The surface this antibody covers on a Streptomyces PRC-barrel domain protein is made of strands and loops. A stretch near the N-terminus offers backbone groups and a histidine, while a hydrophobic patch lies beside acidic side chains.

Target sequence: MNRSEKPATTLSHGELPHPRGTLVRDTISERTGLLTGVLDERLKKSGNLVSRQAFMVPEGGGIEWDAPLDRVRPVEPGDTA

Starting antibody Fv: VH: EVQLVQSGAEVKKPGESLKISCKGSGYIGPFDFIGWVRQMPGKGLEWMGLIIIKKSYIEYSPSFQGQVTISADKSITTAYLQWSSLKASDTAMYYCARGKINNLSLIGSWGQGTLVTVSS VL: DIVMTQTPLSSPVTLGQPASISCRSSQSVVDKNGFTYLSWLQQRPGQPPRLLIYEASNRYSGVPDRFSGSGAGTDFTLKISRVEAEDVGVYYCMQGLKPNPTFGGGTKVEIK

A model of the two together, with the target as the first chain:
């Protein structure tokens, strides 16, 4: 019997590794976007970190998307040349 | 542009149950929340709680924890606010509002309000 | 909870004159990145709230430039440079540092 399969968590603003608006790439999906924020998810009881998600919007606008923060890197000058 | 359309006004008696709705039209992203705000007659705004429709995340204001139930049906992009047993003190205007959980200062879309009147 | 205290409770102003509304938070509403999660809302009579200012000083889309927000840390101000008839209503500050936002008590702006 699967009771309470997910412990309670809370979300909070996480530290941005780069300024808001930095063009970044998800190194797995190769998708690029402008960094808008980071969310930390922590267990309510222990405060232990469960995840960090980076949030991006496409250049020129559109649907916001997320990826694990550790997969996200700034796009270097010349990367798209 | 997201528009929030709330269910119509309700007139109820103490002890009755009630579930009011807030339907989003347009795109609602995976970390967009719907929040609920109470405004008692002649009073200010009180935050009740929020739900991220596309996640299993609900956060209640401490004053409202255990007093109401916030839920959603993500197949129709609709959030709900529910009482199991209404009190006369629940008489108020109830607004829903949409924002992004990664910037709660930016609550840019508001529903038209649902007036709930609870009287003997 | 972060308590938001607004002054004044009522601000009667002469049409065309400025109005200034203060908001104080019981603790900082600034995150570790330096972003300030302070908003100002307007509620005209009989209408839902409307976002005016986010992140303490940024005007929301469609908001006239006579509205400006300022402040840092725990002390914030909303100014209306020249009050117009459509500015009558109640103004609320709101903090959104955590997923439990809280509002100030409101300031009623009216034409005297």
């Amino acid at each position: 019997m699967n009771r309470s399969e997910k412990p309670a968590t809370t979300l909070s603003h996480g530290e941005l590794p780069h300024p808001r608006g930095t063009l970044v790439r998800d190194t797995i999906s190769e998708r690029t976007g402008l960094l808008t924020g980071v969310l930390d998810e922590r267990l309510k009881k222990s405060g232990n970190l469960v995840s960090r998600q980076a949030f991006m919007v496409p250049e020129g606008g559109g649907i916001e998307w997320d990826a694990p923060l550790d997969r996200v890197r700034p796009v270097e000058p010349g990367d798209t040349a | 542009e997201v528009q929030l359309v709330q269910s119509g006004a309700e007139v109820k008696k103490p002890g009755e149950s009630l579930k009011i709705s807030c339907k989003g039209s347009g795109y609602i992203g995976p970390f967009d929340f719907i929040g609920w705000v109470r405004q008692m007659p002649g009073k200010g705004l009180e935050w009740m709680g929020l739900i991220i429709i596309k996640k299993s995340y609900i956060e209640y204001s401490p004053s409202f924890q255990g007093q109401v139930t916030i839920s959603a049906d993500k197949s129709i992009t609709t959030a709900y606010l529910q009482w199991s047993s209404l009190k006369a003190s629940d008489t108020a205007m109830y607004y829903c509002a949409r924002g992004k959980i990664n910037n709660l200062s930016l609550i840019g879309s508001w529903g038209q309000g649902t007036l709930v009147t609870v009287s003997s | 909870d972060i308590v938001m205290t607004q002054t004044p409770l009522s601000s009667p102003v002469t049409l065309g004159q400025p109005a200034s509304i203060s908001c104080r938070s019981s603790q900082s509403v600034v995150d570790k990145n330096g972003f300030t999660y302070l908003s100002w809302l307007q509620q005209r009579p009989g209408q839902p709230p409307r976002l005016l200012i986010y992140e303490a000083s940024n005007r929301y889309s469609g908001v006239p430039d006579r509205f400006s927000g300022s402040g840092a840390g725990t002390d914030f101000t909303l100014k209306i440079s020249r009050v117009e008839a459509e500015d009558v209503g109640v103004y609320y500050c709101m903090q959104g540092l955590k997923p439990n936002p809280t509002f100030g008590g409101g300031t009623k702006v009216e034409i005297k």

All structures and binding effects here are computed, not measured, and may be mistaken. Numbering is sequential along each chain. Binder residues are marked heavy-chain or light-chain, and the partners they contact belong to the target.

## Candidate 1

If the starting binder undergoes light-chain P99H/N100S, its complex is predicted to form more readily. In CDR-L3, proline only grazes target T10 and L11, whereas histidine hydrogen-bonds to the L11 backbone and lies against L11, S12 and H13. Light-chain position 100 has no lasting contact either way. Histidine is thus the likelier contributor, though the mutations are not separated and heavy-chain contacts also rearrange. Both pass into the current lead.

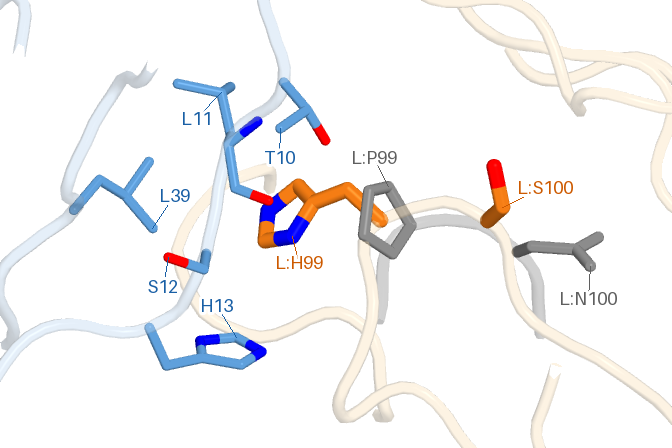
Light-chain P99H/N100S, with old side chains gray, new ones orange, and target T10, L11, S12, H13 and L39 blue. Throughout, dashed lines are the polar contacts of just the one model drawn; only those that persist from model to model count as bonds in the text.

## Candidate 2

Predicted affinity following light-chain K32I turns out about the same. Isoleucine in CDR-L1 rests on target E15, which lysine only brushes, so a positive charge seems dispensable here. The current lead keeps lysine.

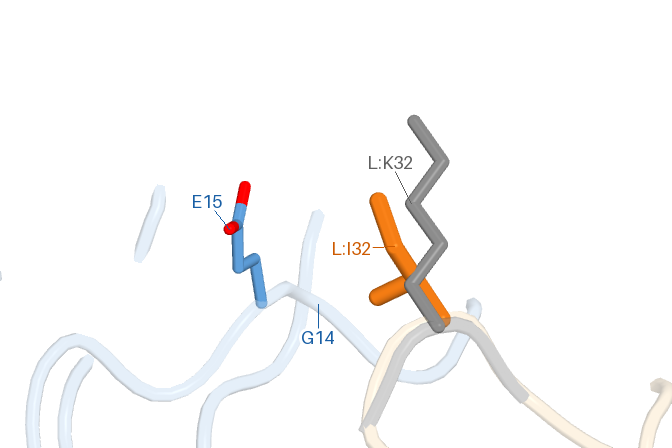
Light-chain K32I beside target G14 and E15.

## Candidate 3

In the heavy-chain E59Y/light-chain Y37D variant, the modelled hold on the target is weaker. The CDR-H2 glutamate hydrogen-bonds to target T10 and the L11 backbone, and the CDR-L1 tyrosine bonds to and leans on H13. Neither replacement keeps a steady contact, and the antibody adopts a different pose. Either loss could be responsible, and the pair is dropped.

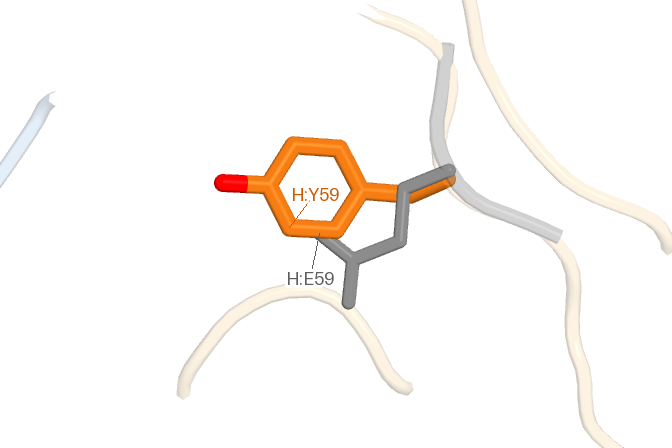
Heavy-chain E59Y, with the old binder overlaid on the new pose.

## Candidate 4

The computed verdict on light-chain A56V is essentially unchanged binding. Neither side chain at this CDR-L2 position engages the target, so the extra bulk appears to have nothing to cover. Alanine stays.

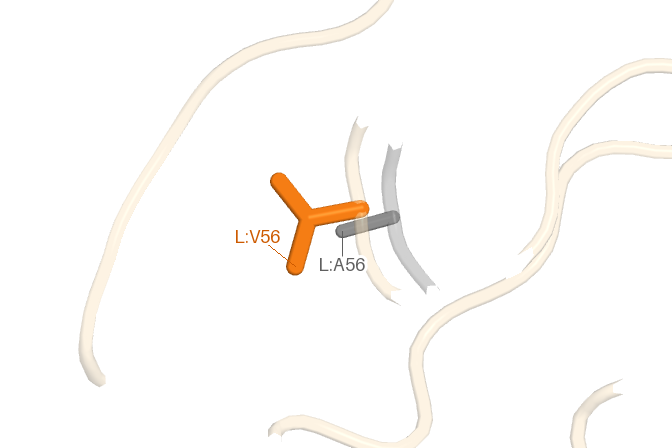
Light-chain A56V, with no target residue near enough to draw.

## Candidate 5

Light-chain N33Y, compared with the current lead, produces much looser predicted binding. The CDR-L1 asparagine hydrogen-bonds to the backbone of target G14 and L16 and nestles against E15 and L16. Tyrosine retains only the L16 interactions, the pose shifts, and CDR-H1 loses contacts with I63, E64 and W65. The compact amide probably fits this loop as a large ring cannot, and it is retained.

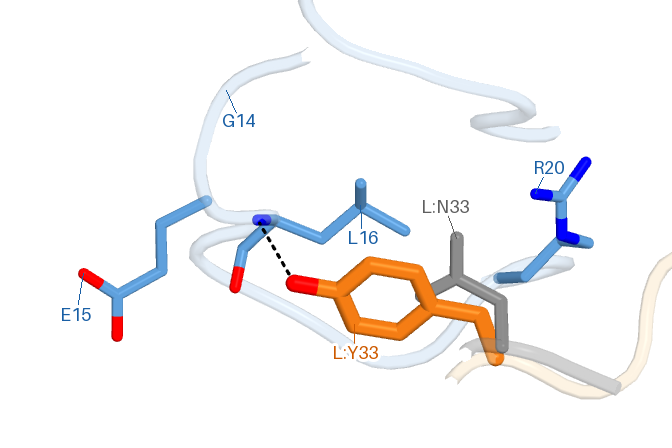
Light-chain N33Y near target G14, E15, L16 and R20, with the old binder overlaid on the new pose.

## Candidate 6

With heavy-chain E59S/K100N, the complex is expected to form less readily. The short serine loses glutamate's bonds to target T10 and L11, while in CDR-H3 a neutral hydrogen bond replaces lysine's salt bridge to E64. Both losses are plausible costs, but their shares are unknown. Neither mutation is kept.

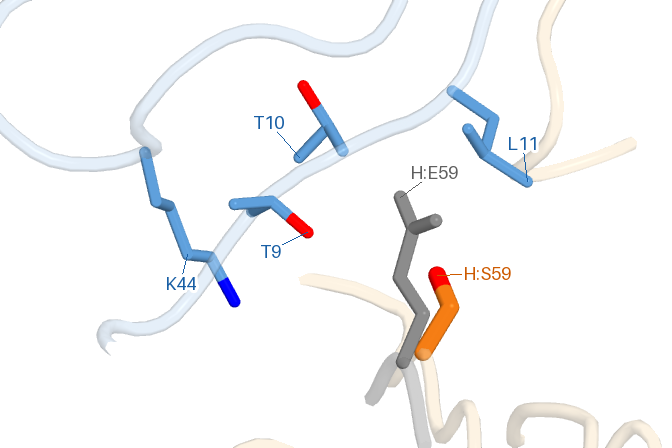
Heavy-chain E59S with target T9, T10, L11 and K44.

## Candidate 7

Computed affinity after light-chain L97I is little changed. Both isomers merely skim target H13 from CDR-L3, suggesting that the branching of this side chain matters little. Leucine remains.

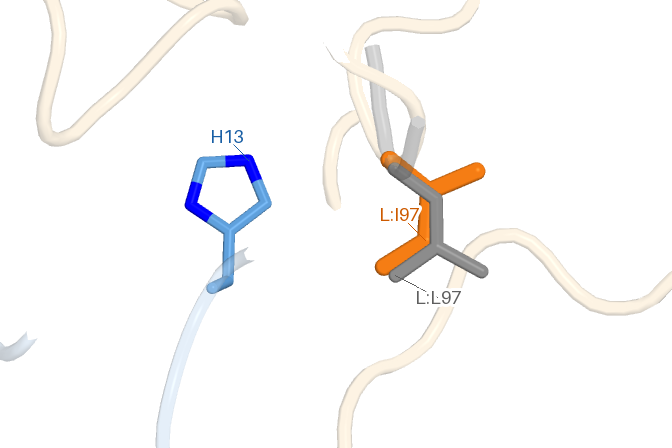
Light-chain L97I beside target H13.

## Candidate 8

In the heavy-chain Y57G/light-chain N33A variant, the predicted grip is far weaker. The CDR-H2 tyrosine bonds to the backbone of target T9 and covers L11, while the asparagine holds the loop from G14 to L16. Glycine and alanine maintain none of this. Removing polar anchors from both chains likely explains the fall, though it cannot be apportioned. The current lead stands.

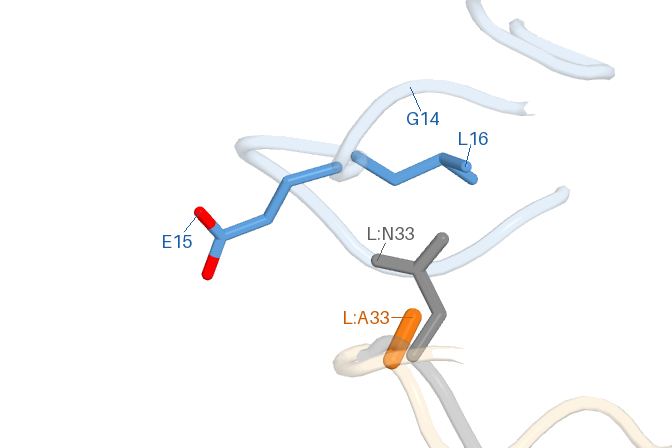
Light-chain N33A with target G14, E15 and L16.

## Candidate 9

The modelled verdict on heavy-chain N102L/light-chain V29L is improved binding. In CDR-H3, asparagine hydrogen-bonds to target T36 and touches L39 and F55. Leucine gives up that bond but spreads across T36, G37, L39 and F55. A nonpolar side chain plausibly suits this greasy patch better. Light-chain position 29 stays off the target, though an indirect contribution is possible. Both mutations join the current lead.

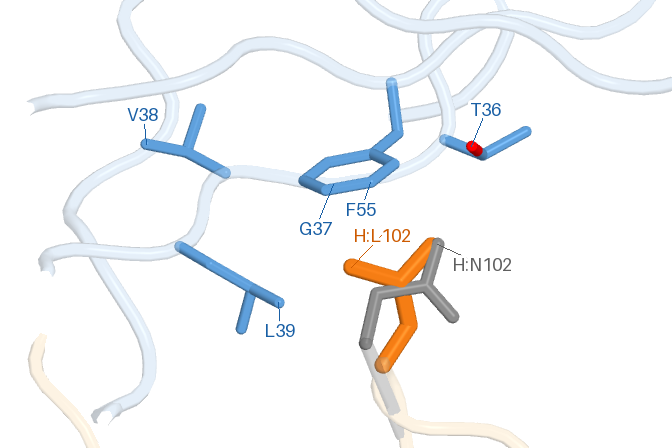
Heavy-chain N102L with target T36, G37, V38, L39 and F55.

## Candidate 10

Against the current lead, heavy-chain Y27M gives roughly equivalent predicted binding. The CDR-H1 tyrosine has only glancing contact with target I63 and E64, and methionine has none that persists. The position appears peripheral, and tyrosine stays.

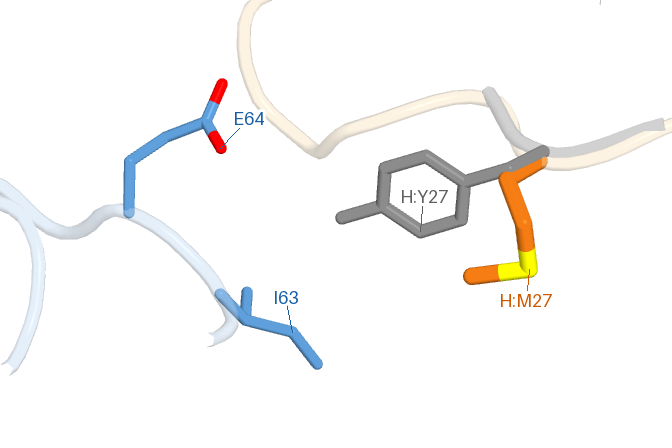
Heavy-chain Y27M near target I63 and E64.

## Candidate 11

If the binder takes light-chain K98Q, the complex is predicted to form more readily. The mutation removes a positive charge from CDR-L3, but neither residue steadily meets the target, and neighbouring light-chain H99 loses its contact with S12. The contacts do not explain the gain. Glutamine enters the current lead.

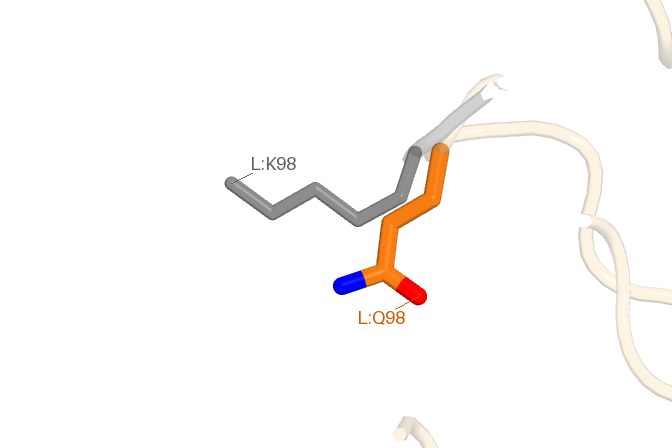
Light-chain K98Q, with no target residue near enough to draw.

## Candidate 12

Modelled affinity following heavy-chain I101T turns out lower. Isoleucine in CDR-H3 sits against target L11 and L39, whereas the smaller, polar threonine scarcely reaches H13 and L39. New hydrogen bonds elsewhere, to H13 and E64, apparently fail to repay the lost hydrophobic contact. Isoleucine is retained.

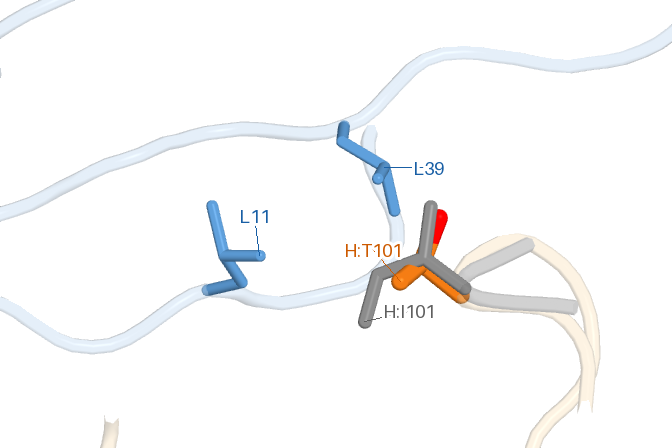
Heavy-chain I101T with target L11 and L39.

## Candidate 13

In the heavy-chain F31Y variant, the computed hold is much weaker. The CDR-H1 phenylalanine lies against target F55, E64, W65 and D66. Tyrosine instead meets L39 and F55, and adjacent heavy-chain P30 lets go of I63 and E64. The added hydroxyl may be too bulky or too costly to bury in the original position. Phenylalanine stays.

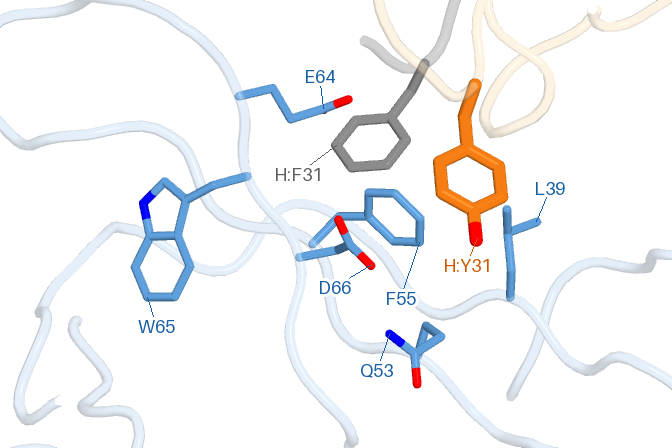
Heavy-chain F31Y among target L39, Q53, F55, E64, W65 and D66.

## Candidate 14

The predicted verdict on heavy-chain I101W/light-chain Y37T is sharply reduced binding. Tryptophan keeps isoleucine's partners, target L11 and L39, and adds H13, but threonine loses tyrosine's hold on H13. The pose shifts and CDR-H1 loses contacts with I63 and E64. Crowding by the indole, the missing tyrosine, or both could be the cause. The pair is discarded.

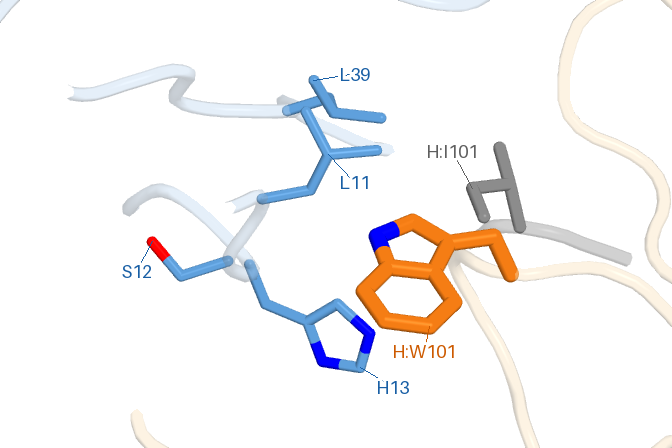
Heavy-chain I101W with target L11, S12, H13 and L39.

## Candidate 15

Heavy-chain Y57Q, set against the current lead, produces looser modelled binding. Tyrosine bonds to both backbone and side chain of target T9 while covering L11. Glutamine only brushes L11 and E41. The rigid ring probably positions its hydroxyl in a way the flexible amide cannot copy, and tyrosine remains.

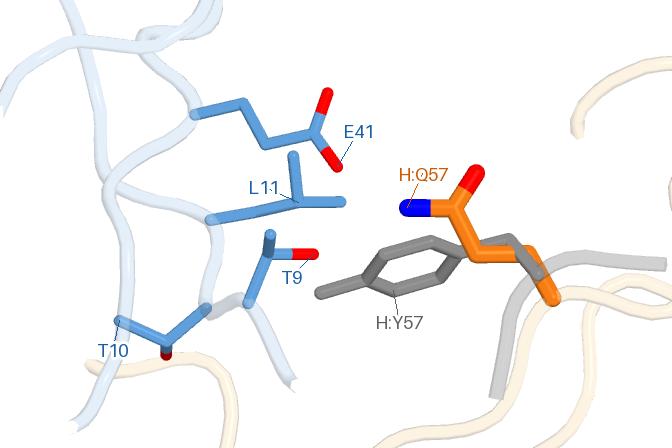
Heavy-chain Y57Q with target T9, T10, L11 and E41.

## Candidate 16

With heavy-chain S56G/L102K, the complex is expected to form far less readily. Lysine gains a salt bridge to target E64 but abandons leucine's contacts with G37 and L39, and CDR-H1 loses its contacts with E64. A charge seems ill suited to this patch. Heavy-chain position 56 has no steady partner either way, although glycine might loosen CDR-H2. Neither mutation is adopted.

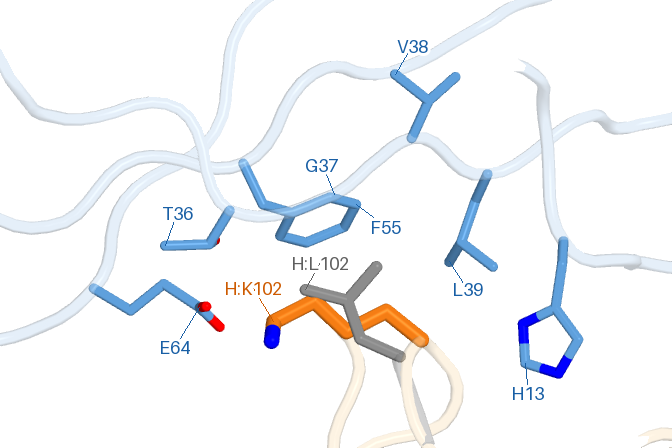
Heavy-chain L102K with target H13, T36, G37, V38, L39, F55 and E64.

## The resulting design

The best design carries heavy-chain N102L and light-chain V29L/K98Q/P99H/N100S. It is predicted to bind far better than the starting antibody, with a confidently modelled interface.

Final sequence: VH: EVQLVQSGAEVKKPGESLKISCKGSGYIGPFDFIGWVRQMPGKGLEWMGLIIIKKSYIEYSPSFQGQVTISADKSITTAYLQWSSLKASDTAMYYCARGKILNLSLIGSWGQGTLVTVSS VL: DIVMTQTPLSSPVTLGQPASISCRSSQSLVDKNGFTYLSWLQQRPGQPPRLLIYEASNRYSGVPDRFSGSGAGTDFTLKISRVEAEDVGVYYCMQGLQHSPTFGGGTKVEIK

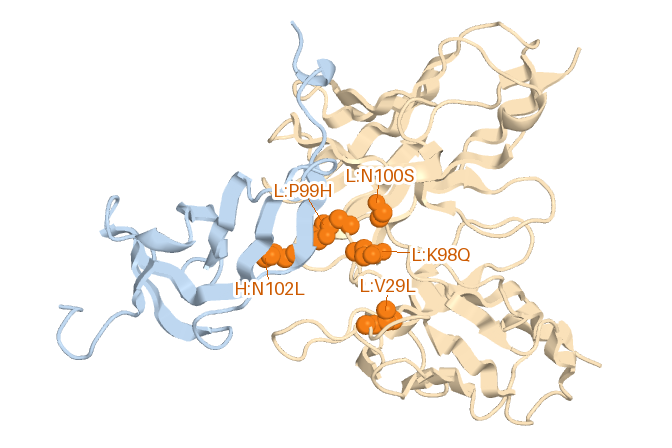
The final complex, with the target pale blue, the binder pale orange and mutated side chains as orange spheres.

The predictions favor nonpolar side chains over the target's hydrophobic surface: heavy-chain F31 against F55 and W65, heavy-chain I101 against L11 and L39, and probably heavy-chain L102 over L39 and F55. Along the target's N-terminal stretch, they favor well-placed hydrogen bonds, most clearly from heavy-chain Y57 and light-chain N33. Paired mutations lend more tentative support to heavy-chain E59 and light-chain Y37 and H99 there, and to heavy-chain K100 opposite target E64.

Heavy-chain position 27 and light-chain positions 32, 56 and 97 tolerate the substitutions tried. The predictions advise against adding polarity or charge over the hydrophobic patch, shortening or enlarging the polar anchors, and drawing CDR-H1 away from target I63 to W65, even in exchange for new bonds elsewhere.